Researcher: The target is a STAS domain-containing protein from Helicobacter, with this sequence: MPNVFTMEGGIEDRRLSVVCTGQIRDYDEYKNFKSDLFELAETDEISHLKNKAFDVLEVKFIDSHPLPTCLIGFFLKLYERDKISVNLITNENKMLSFFIAMFLDEKLNVKLFL

The starting nanobody, numbered sequentially rather than by an antibody scheme, is: EVQLVESGGGVVQPGGSLRLSCAASGFTLSDYYMYWYRQAAGIERELIASINDGGNTRYVDSVKGRFTISRDNSENTMYLQMNSLRAEDTGLYYCATILIKYDPPTEVWGQGTLVTVSS

The two are predicted to dock like this:
């Protein structure tokens, strides 16, 4: 099925910056999210696991709350295992409040924008 | 073979108290961030309380001051003390965690324990 969300962005100087608009609703869309993300990083997930493609990931979420747990876990894995700096930026107070309640706002640098 | 098992649910009157337990097996509970969720009929599960690996706790506004999350590391068990219960607290209560060692990251959920608050 086509994804509800869209993703645009790119990589420069080992910093991957993307804008994701819309919801990631299930495991299949999570897999599509990862595929699109690594495509914008000019790599794939397997190659990235062997040799990191980026050191910083910034994702601006527009109307994306709630995120599926597998996606949250993916960001945590990037931060904890791959030592990648993760910055999640959202237009939704509900998303920020959720990450604060989960103790994940500081690890993933979750911030609100207008 | 990781598991979470909730217990302690029941029927109570408004203003009453219950203590829920979440027993973990297959992993060390205190190494992970642990969560309590609840689900009222016809509604999505909602996060209500969290405890991090350092023992610090956070609560959503609707339960803040009434619910207390804690753990006993020797029993590998997390608890939710629920005081001043209200009718809107009725629902199925789950404990949960995220294990990032796997690909994909694995959600671990218990079966849930039912709390009914009725006069």
């Amino acid at each position: 099925m086509p994804n509800v969300f869209t993703m645009e962005g790119g990589i420069e100087d080992r910093r991957l910056s993307v804008v994701c608009t819309g919801q990631i609703r299930d495991y299949d869309e999570y897999k599509n999210f990862k595929s699109d993300l690594f495509e914008l990083a000019e790599t794939d997930e397997i190659s990235h696991l062997k040799n990191k493609a980026f050191d910083v990931l910034e994702v601006k979420f527009i109307d994306s709350h709630p995120l599926p747990t597998c996606l949250i876990g993916f960001f945590l894995k990037l931060y904890e295992r791959d030592k990648i700096s993760v910055n999640l930026i959202t237009n939704e107070n509900k998303m920020l409040s959720f990450f604060i309640a989960m103790f994940l706002d500081e690890k993933l640098n979750v911030k609100l924008f207008l | 073979e990781v598991q979470l098992v909730e217990s302690g649910g029941g029927v109570v009157q408004p203003g009453g108290s219950l203590r829920l337990s979440c027993a973990a097996s297959g992993f060390t509970l205190s190494d992970y961030y642990m969560y309590w969720y609840r689900q009222a009929a016809g509604i999505e599960r909602e996060l209500i309380a969290s405890i991090n690996d350092g023992g610090n706790t956070r609560y959503v506004d609707s339960v803040k001051g009434r619910f207390t999350i804690s753990r006993d590391n020797s029993e590998n068990t997390m608890y939710l003390q629920m005081n001043s219960l209200r009718a809107e607290d009725t629902g199925l209560y789950y404990c949960a965690t995220i294990l990032i060692k796997y690909d994909p990251p694995t959600e671990v959920w218990g079966q849930g324990t039912l709390v009914t608050v009725s006069s």

Modeller: Every structure and outcome here comes from computational prediction, and none is measured in an experiment.

Researcher: What does P104M, in the binder's CDR3 loop, do?

Modeller: It is predicted to be helpful, and this candidate becomes the running best. The proline rests against target Y27, whereas the methionine has no lasting partner. Elsewhere, binder I98 gains contact with target G73, binder P105 reaches target K77, and binder E107 hydrogen bonds to the backbone of target C70. Binder Y33 loses its hydrogen bond to target K107, and binder D103 loses both a salt bridge to target K77 and an unfavorable approach to target E45. Removing the rigid proline may let the loop settle differently.

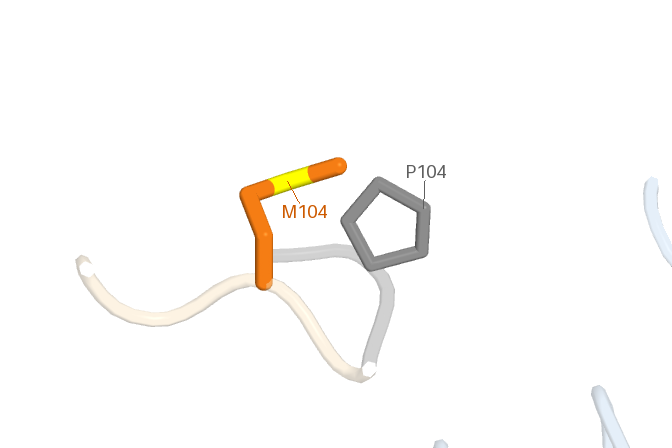
P104M, with no target residue close enough to draw; in close-ups, old side chains are gray, new ones orange and target residues blue. Only one of the repeated predictions is pictured each time, with dashes for its possible hydrogen bonds; a bond that most other predictions lack is treated as absent in the text.

Researcher: With M104 in place, what about D31S in CDR1?

Modeller: The edit is predicted to be harmless but no help, so the running best keeps D31. Neither aspartate nor serine holds a contact with the target, which probably explains why the charge is dispensable.

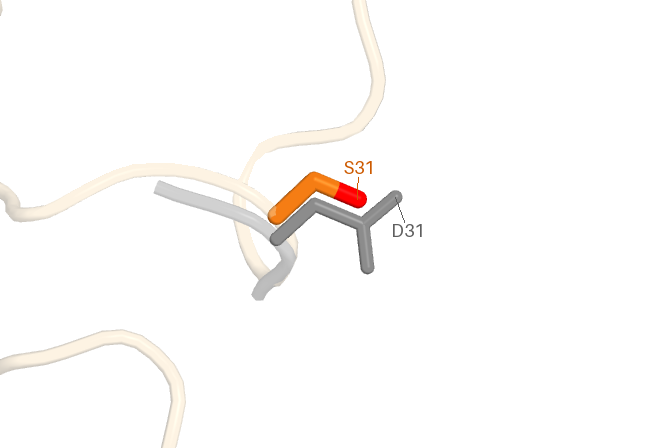
D31S, with no target residue near enough to show.

Researcher: How does I98T in CDR3 fare?

Modeller: This candidate is expected to be a weaker binder. Isoleucine lies against T69, G73 and L76 on a target helix, while threonine only grazes G73. The smaller, more polar side chain seems to cover that patch poorly. Binder E107 gains a hydrogen bond to target T69, apparently too little to compensate.

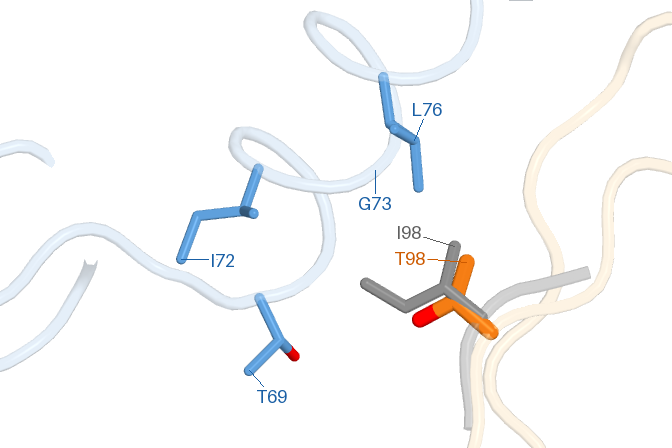
I98T beside target T69, I72, G73 and L76.

Researcher: And D103E, further along CDR3?

Modeller: It is predicted to be neutral and is not kept. The aspartate touches target K77 but sits near the like charge of target D82. The longer glutamate hardly reaches K77, while binder Y33 recovers its hydrogen bond to target K107. These small shifts may cancel out.

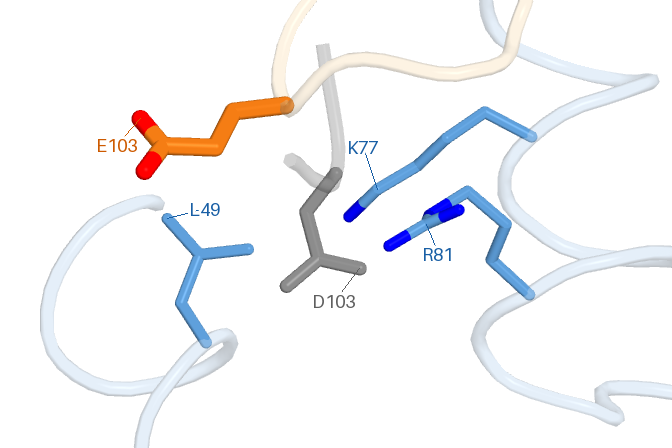
D103E with target L49, K77 and R81.

Researcher: What happens with E107R, at the end of CDR3?

Modeller: A much weaker binder is expected. The glutamate fits against target T69 and C70 and hydrogen bonds to the C70 backbone. With arginine, the nanobody cannot be placed reliably on the target. A carboxylate can accept a hydrogen bond from a backbone amide, which arginine's side chain cannot, so the site may prefer an acidic acceptor.

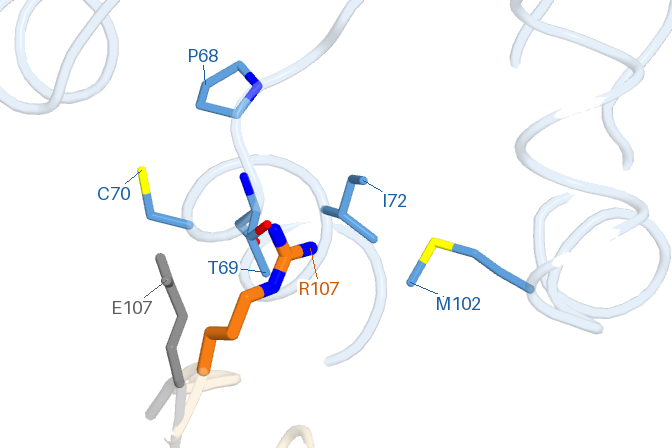
E107R overlaid on the earlier pose, with target P68, T69, C70, I72 and M102.

Researcher: What about Y35F in CDR1, N56I in CDR2 and I98W in CDR3 together?

Modeller: The combination is predicted to be very harmful. In the running best, binder Y35 touches target M102 and hydrogen bonds to its backbone, binder N56 meets target F103, and binder I98 covers the helix. No trustworthy arrangement emerges for the candidate. Phenylalanine lacks the bonding hydroxyl and tryptophan could crowd the helix, but the blame cannot be assigned to one edit.

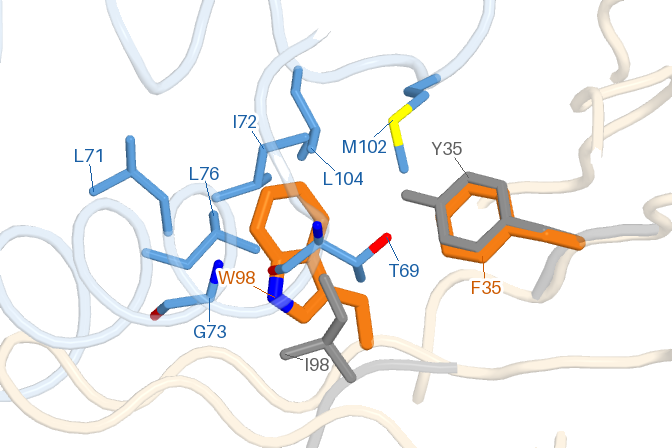
I98W and Y35F overlaid on the earlier pose, with target T69, L71, I72, G73, L76, M102 and L104.

Researcher: What does Y102D in CDR3 do?

Modeller: It is expected to give a stronger binder, and it joins P104M in the running best. Neither the tyrosine nor the aspartate keeps a steady hold on the target, so the contacts do not explain the gain. A negative charge might suit nearby target R81, though that is only a guess.

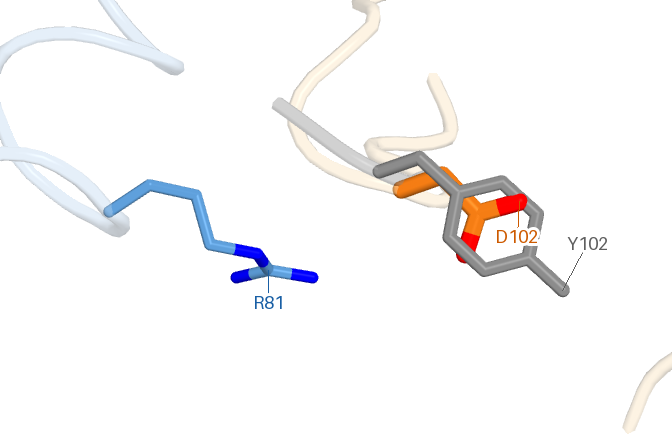
Y102D near target R81.

Researcher: Suppose Y32N in CDR1 comes with K101E and D103E in CDR3.

Modeller: Together they are predicted to be helpful, and all three are carried forward. Binder positions 32 and 101 have no lasting contact before or after. Binder D103 by now forms a salt bridge with target R81, which the glutamate gives up. The loop's grip shifts: binder T106 settles against target G73 and K77 and hydrogen bonds to K77, while binder P105 leaves both and binder I98 leaves G73. A more acidic loop may suit this basic stretch, but no single edit can take the credit.

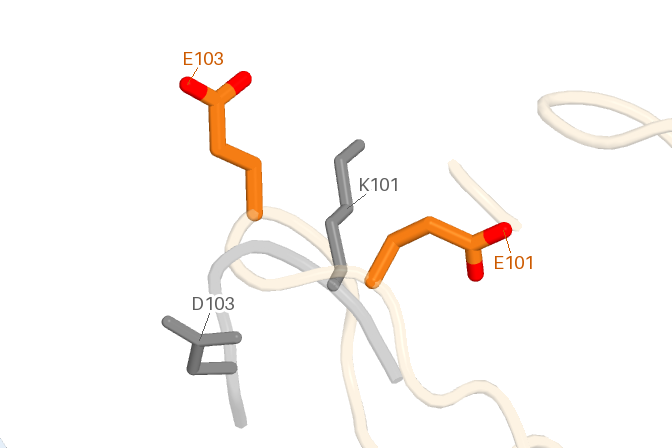
D103E and K101E, with the old binder overlaid on the new pose and no target residue close enough to draw.

Researcher: How does Y35L in CDR1 compare with that design?

Modeller: It is predicted to be severely harmful, leaving no dependable model of the complex. Leucine is hydrophobic, but it has neither tyrosine's reach toward target M102 nor a hydroxyl for that residue's backbone. Either loss could matter.

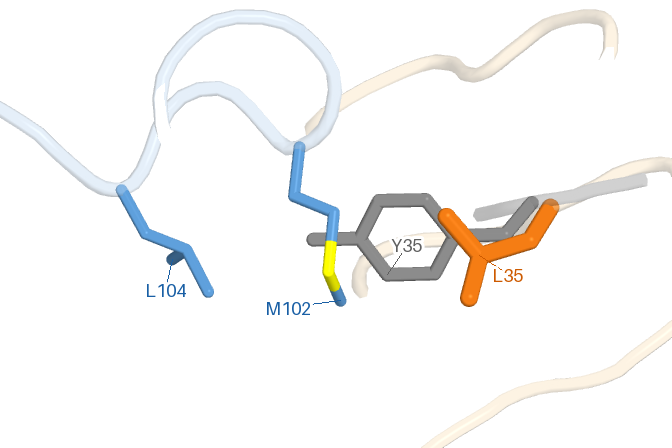
Y35L with target M102 and L104.

Researcher: And N52D and R58M in CDR2, combined with E107K in CDR3?

Modeller: This candidate is expected to be a far weaker binder. Beforehand, binder N52 touches target F103, and binder E107 touches target T69 and C70. Binder R58 lies across target I100 and F103, hydrogen bonds to that isoleucine's backbone and pairs with target D105. Afterward, the placement is too uncertain to read contacts. The charge reversal echoes E107R, although either CDR2 edit could contribute.

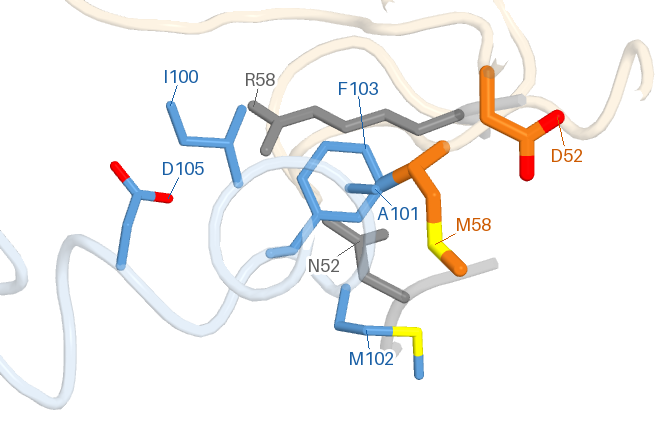
R58M and N52D with target I100, A101, M102, F103 and D105.

Researcher: What comes of Y33K, N52P and L99F, one in each CDR?

Modeller: The set is predicted to be highly harmful, and no credible bound arrangement remains. Binder Y33 had rested on target F103, L104 and K107, binder N52 on target F103, and binder L99 had just brushed target K77. Lysine would replace an aromatic surface with a positive charge near target K107, and proline could distort CDR2. Their effects cannot be separated from each other or from L99F.

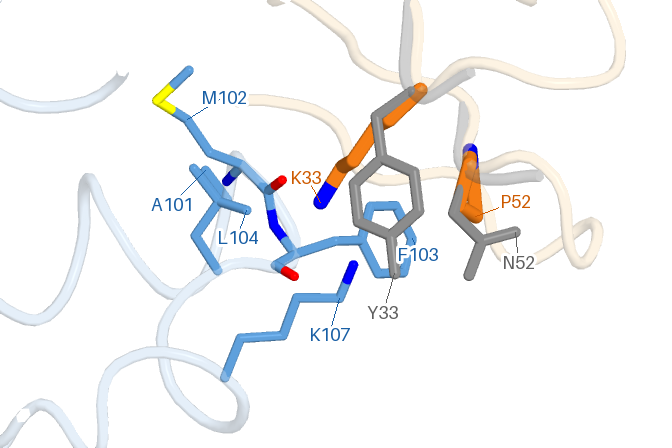
Y33K and N52P overlaid on the earlier pose, with target A101, M102, F103, L104 and K107.

Researcher: What about Y35V in CDR1?

Modeller: A much weaker binder is expected, with no reliable position on the target. Valine is shorter than leucine and presumably supplies neither tyrosine's packing against target M102 nor its backbone hydrogen bond.

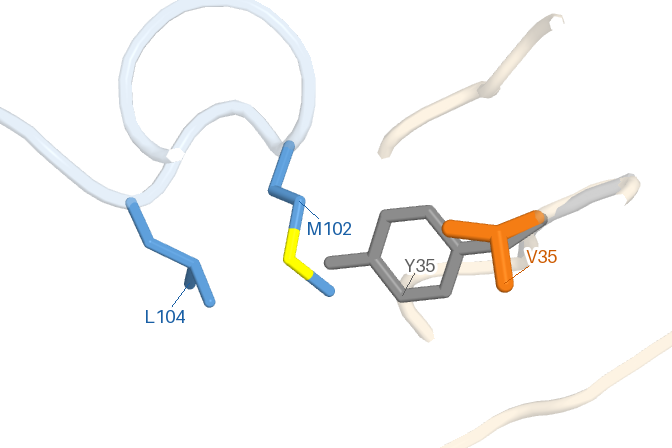
Y35V overlaid on the earlier pose, with target M102 and L104.

Researcher: And Y35I?

Modeller: It too is predicted to be very harmful, and its contacts cannot be determined. Leucine, valine and isoleucine all fail to replace tyrosine against target M102, suggesting that hydrophobicity alone is insufficient. Since Y35F comes only alongside other edits, the roles of the ring and hydroxyl remain entangled.

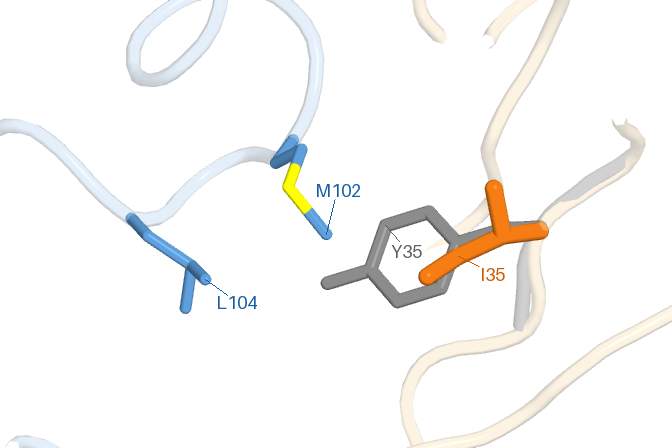
Y35I overlaid on the earlier pose, with target M102 and L104.

Researcher: How does L99I in CDR3 turn out?

Modeller: The candidate is expected to be a weaker binder. Leucine only skims target K77, and isoleucine has no persistent contact. Binder T106, however, loses both its packing and its hydrogen bond with K77. Branching closer to the backbone may alter the loop's shape, so a residue with little contact of its own can still matter.

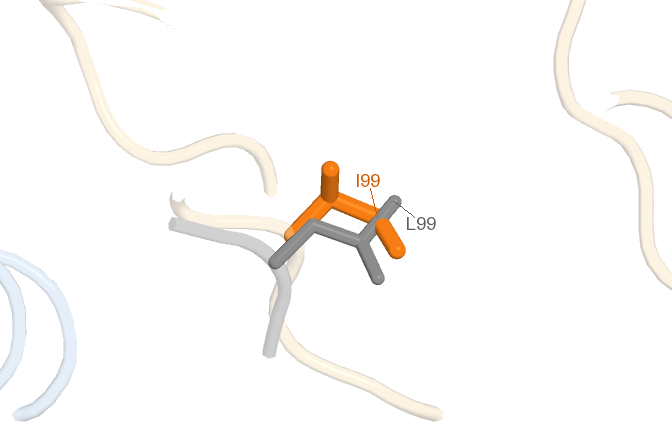
L99I, with no target residue near enough to show.

Researcher: What does N56A in CDR2 do?

Modeller: It is predicted to be harmless, with no gain, so N56 stays. Alanine touches target F103 as asparagine does, which suggests that this contact does not need the amide group.

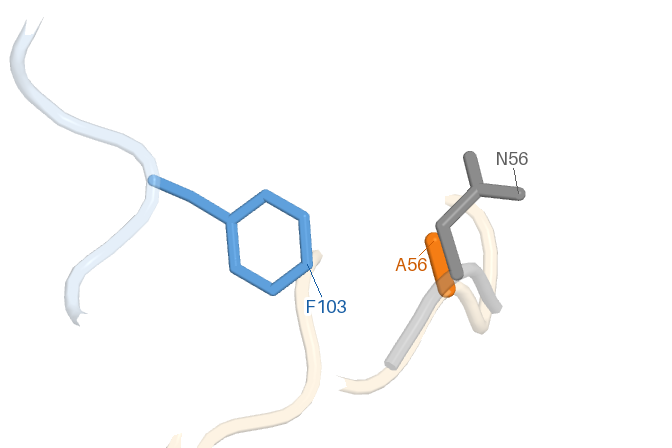
N56A beside target F103.

Researcher: And N52L, in the same loop?

Modeller: That edit is predicted to be strongly harmful. Leucine still meets target F103, but CDR3 changes its hold. Binder I98 loses target L76, and binder T106 loses its contact with target G73 and its hydrogen bond to target K77, while binder P105 picks up G73. Replacing the small polar asparagine may shift how the whole nanobody sits.

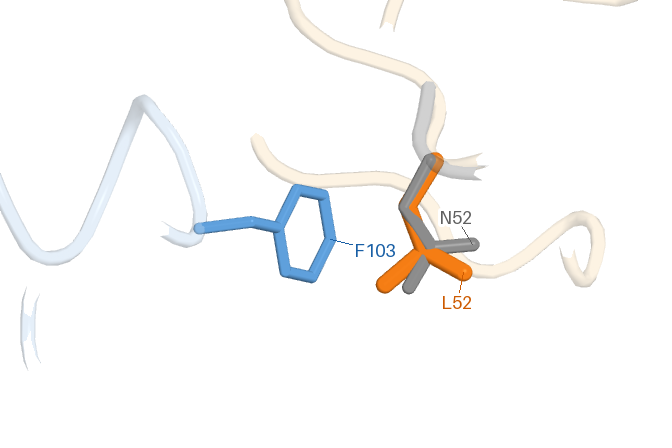
N52L beside target F103.

Researcher: What if the edit is N52F?

Modeller: A weaker binder is expected, though the drop is smaller than with leucine. Contact with target F103 persists, and target L76 trades binder I98 for binder Y33. Both hydrophobic replacements disturb packing elsewhere, but size alone cannot explain the results, because the larger one costs less. Perhaps an aromatic ring is better accommodated beside F103.

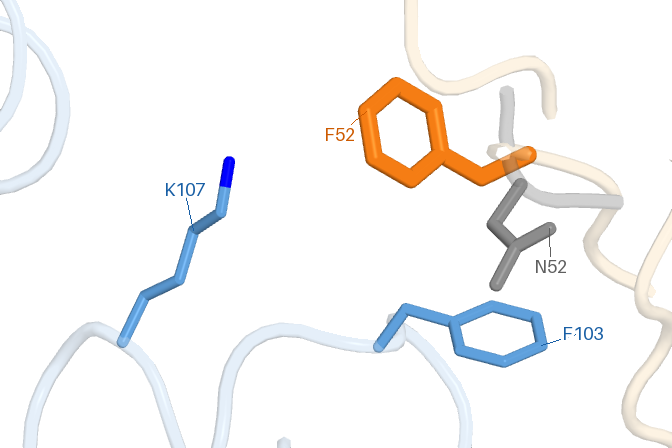
N52F with target F103 and K107.

Researcher: How does R58W in CDR2 fare?

Modeller: It is expected to bind about as well as the running best, which keeps R58. Tryptophan gives up arginine's salt bridge with target D105 and its packing and backbone hydrogen bond with target I100, and lies against target A101 and F103. The broad ring may make up for the lost polar interactions.

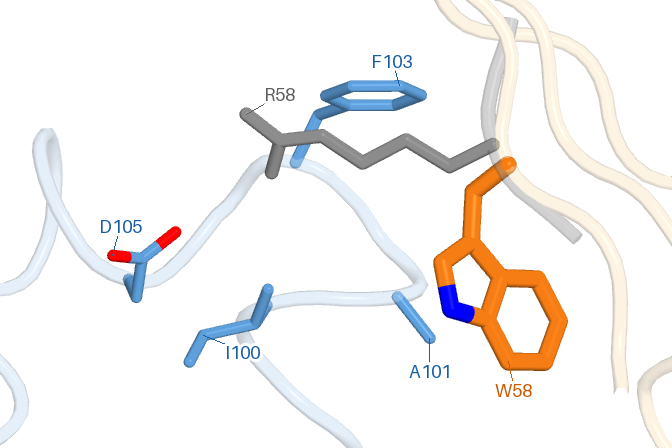
R58W with target I100, A101, F103 and D105.

Researcher: What about N56Y in CDR2 with I98V and I100W in CDR3?

Modeller: These edits are predicted to be very harmful together. In the running best, binder N56 touches target F103, binder I98 covers target T69, I72 and L76, and binder I100 covers target L76, K77 and E80. The candidate finds no convincing fit. Shrinking one isoleucine while enlarging the other could spoil the match to the helix, but N56Y may also play a part.

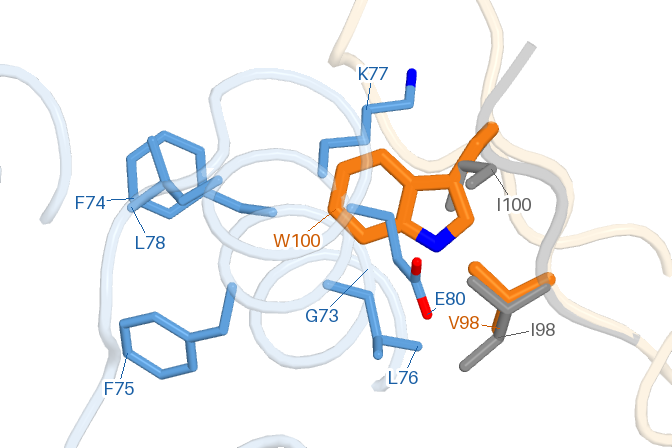
I100W and I98V overlaid on the earlier pose, with target residues including G73, L76, K77 and E80.

Researcher: Which design is best overall?

Modeller: The one carrying Y32N, K101E, Y102D, D103E and P104M. It is expected to be a much stronger binder than the start, and its interface is predicted with confidence. Its sequence is: EVQLVESGGGVVQPGGSLRLSCAASGFTLSDNYMYWYRQAAGIERELIASINDGGNTRYVDSVKGRFTISRDNSENTMYLQMNSLRAEDTGLYYCATILIEDEMPTEVWGQGTLVTVSS

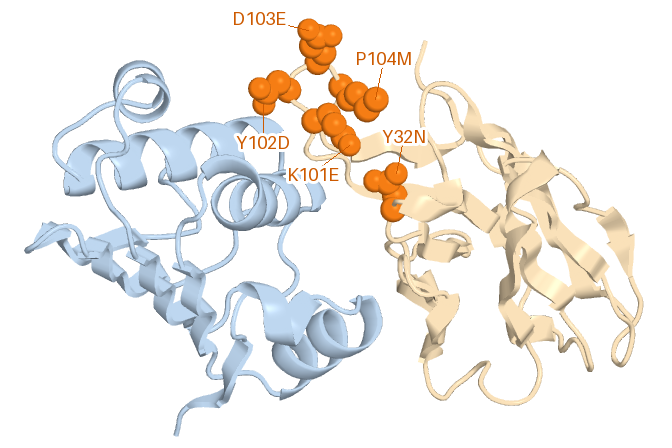
The whole final complex, with the target pale blue, the binder pale orange and side chains that differ from the start as orange spheres.

Researcher: So what does this target want from a binder?

Modeller: The predictions favor holding two patches. Around target M102 and F103, they favor tyrosine at binder position 35, offering a ring and a hydrogen bond to the backbone, and a small polar asparagine at 52. Binder Y33, S50 and framework L47 also contact this patch, though none is edited alone. There is more freedom at binder position 56, which accepts alanine, and 58, which accepts arginine or tryptophan.

Along the target helix from T69 to E80, the predictions favor isoleucine at binder position 98, glutamate at 107 and leucine at 99, which may help hold binder T106 against target K77. Binder I100 and framework W109 add hydrophobic packing. The predicted gains come with replacing binder P104 and making CDR3 more acidic, at positions that end up without steady contacts. The binder edits to avoid are aliphatic residues at 35, leucine or phenylalanine at 52, threonine at 98, isoleucine at 99 and a positive charge at 107.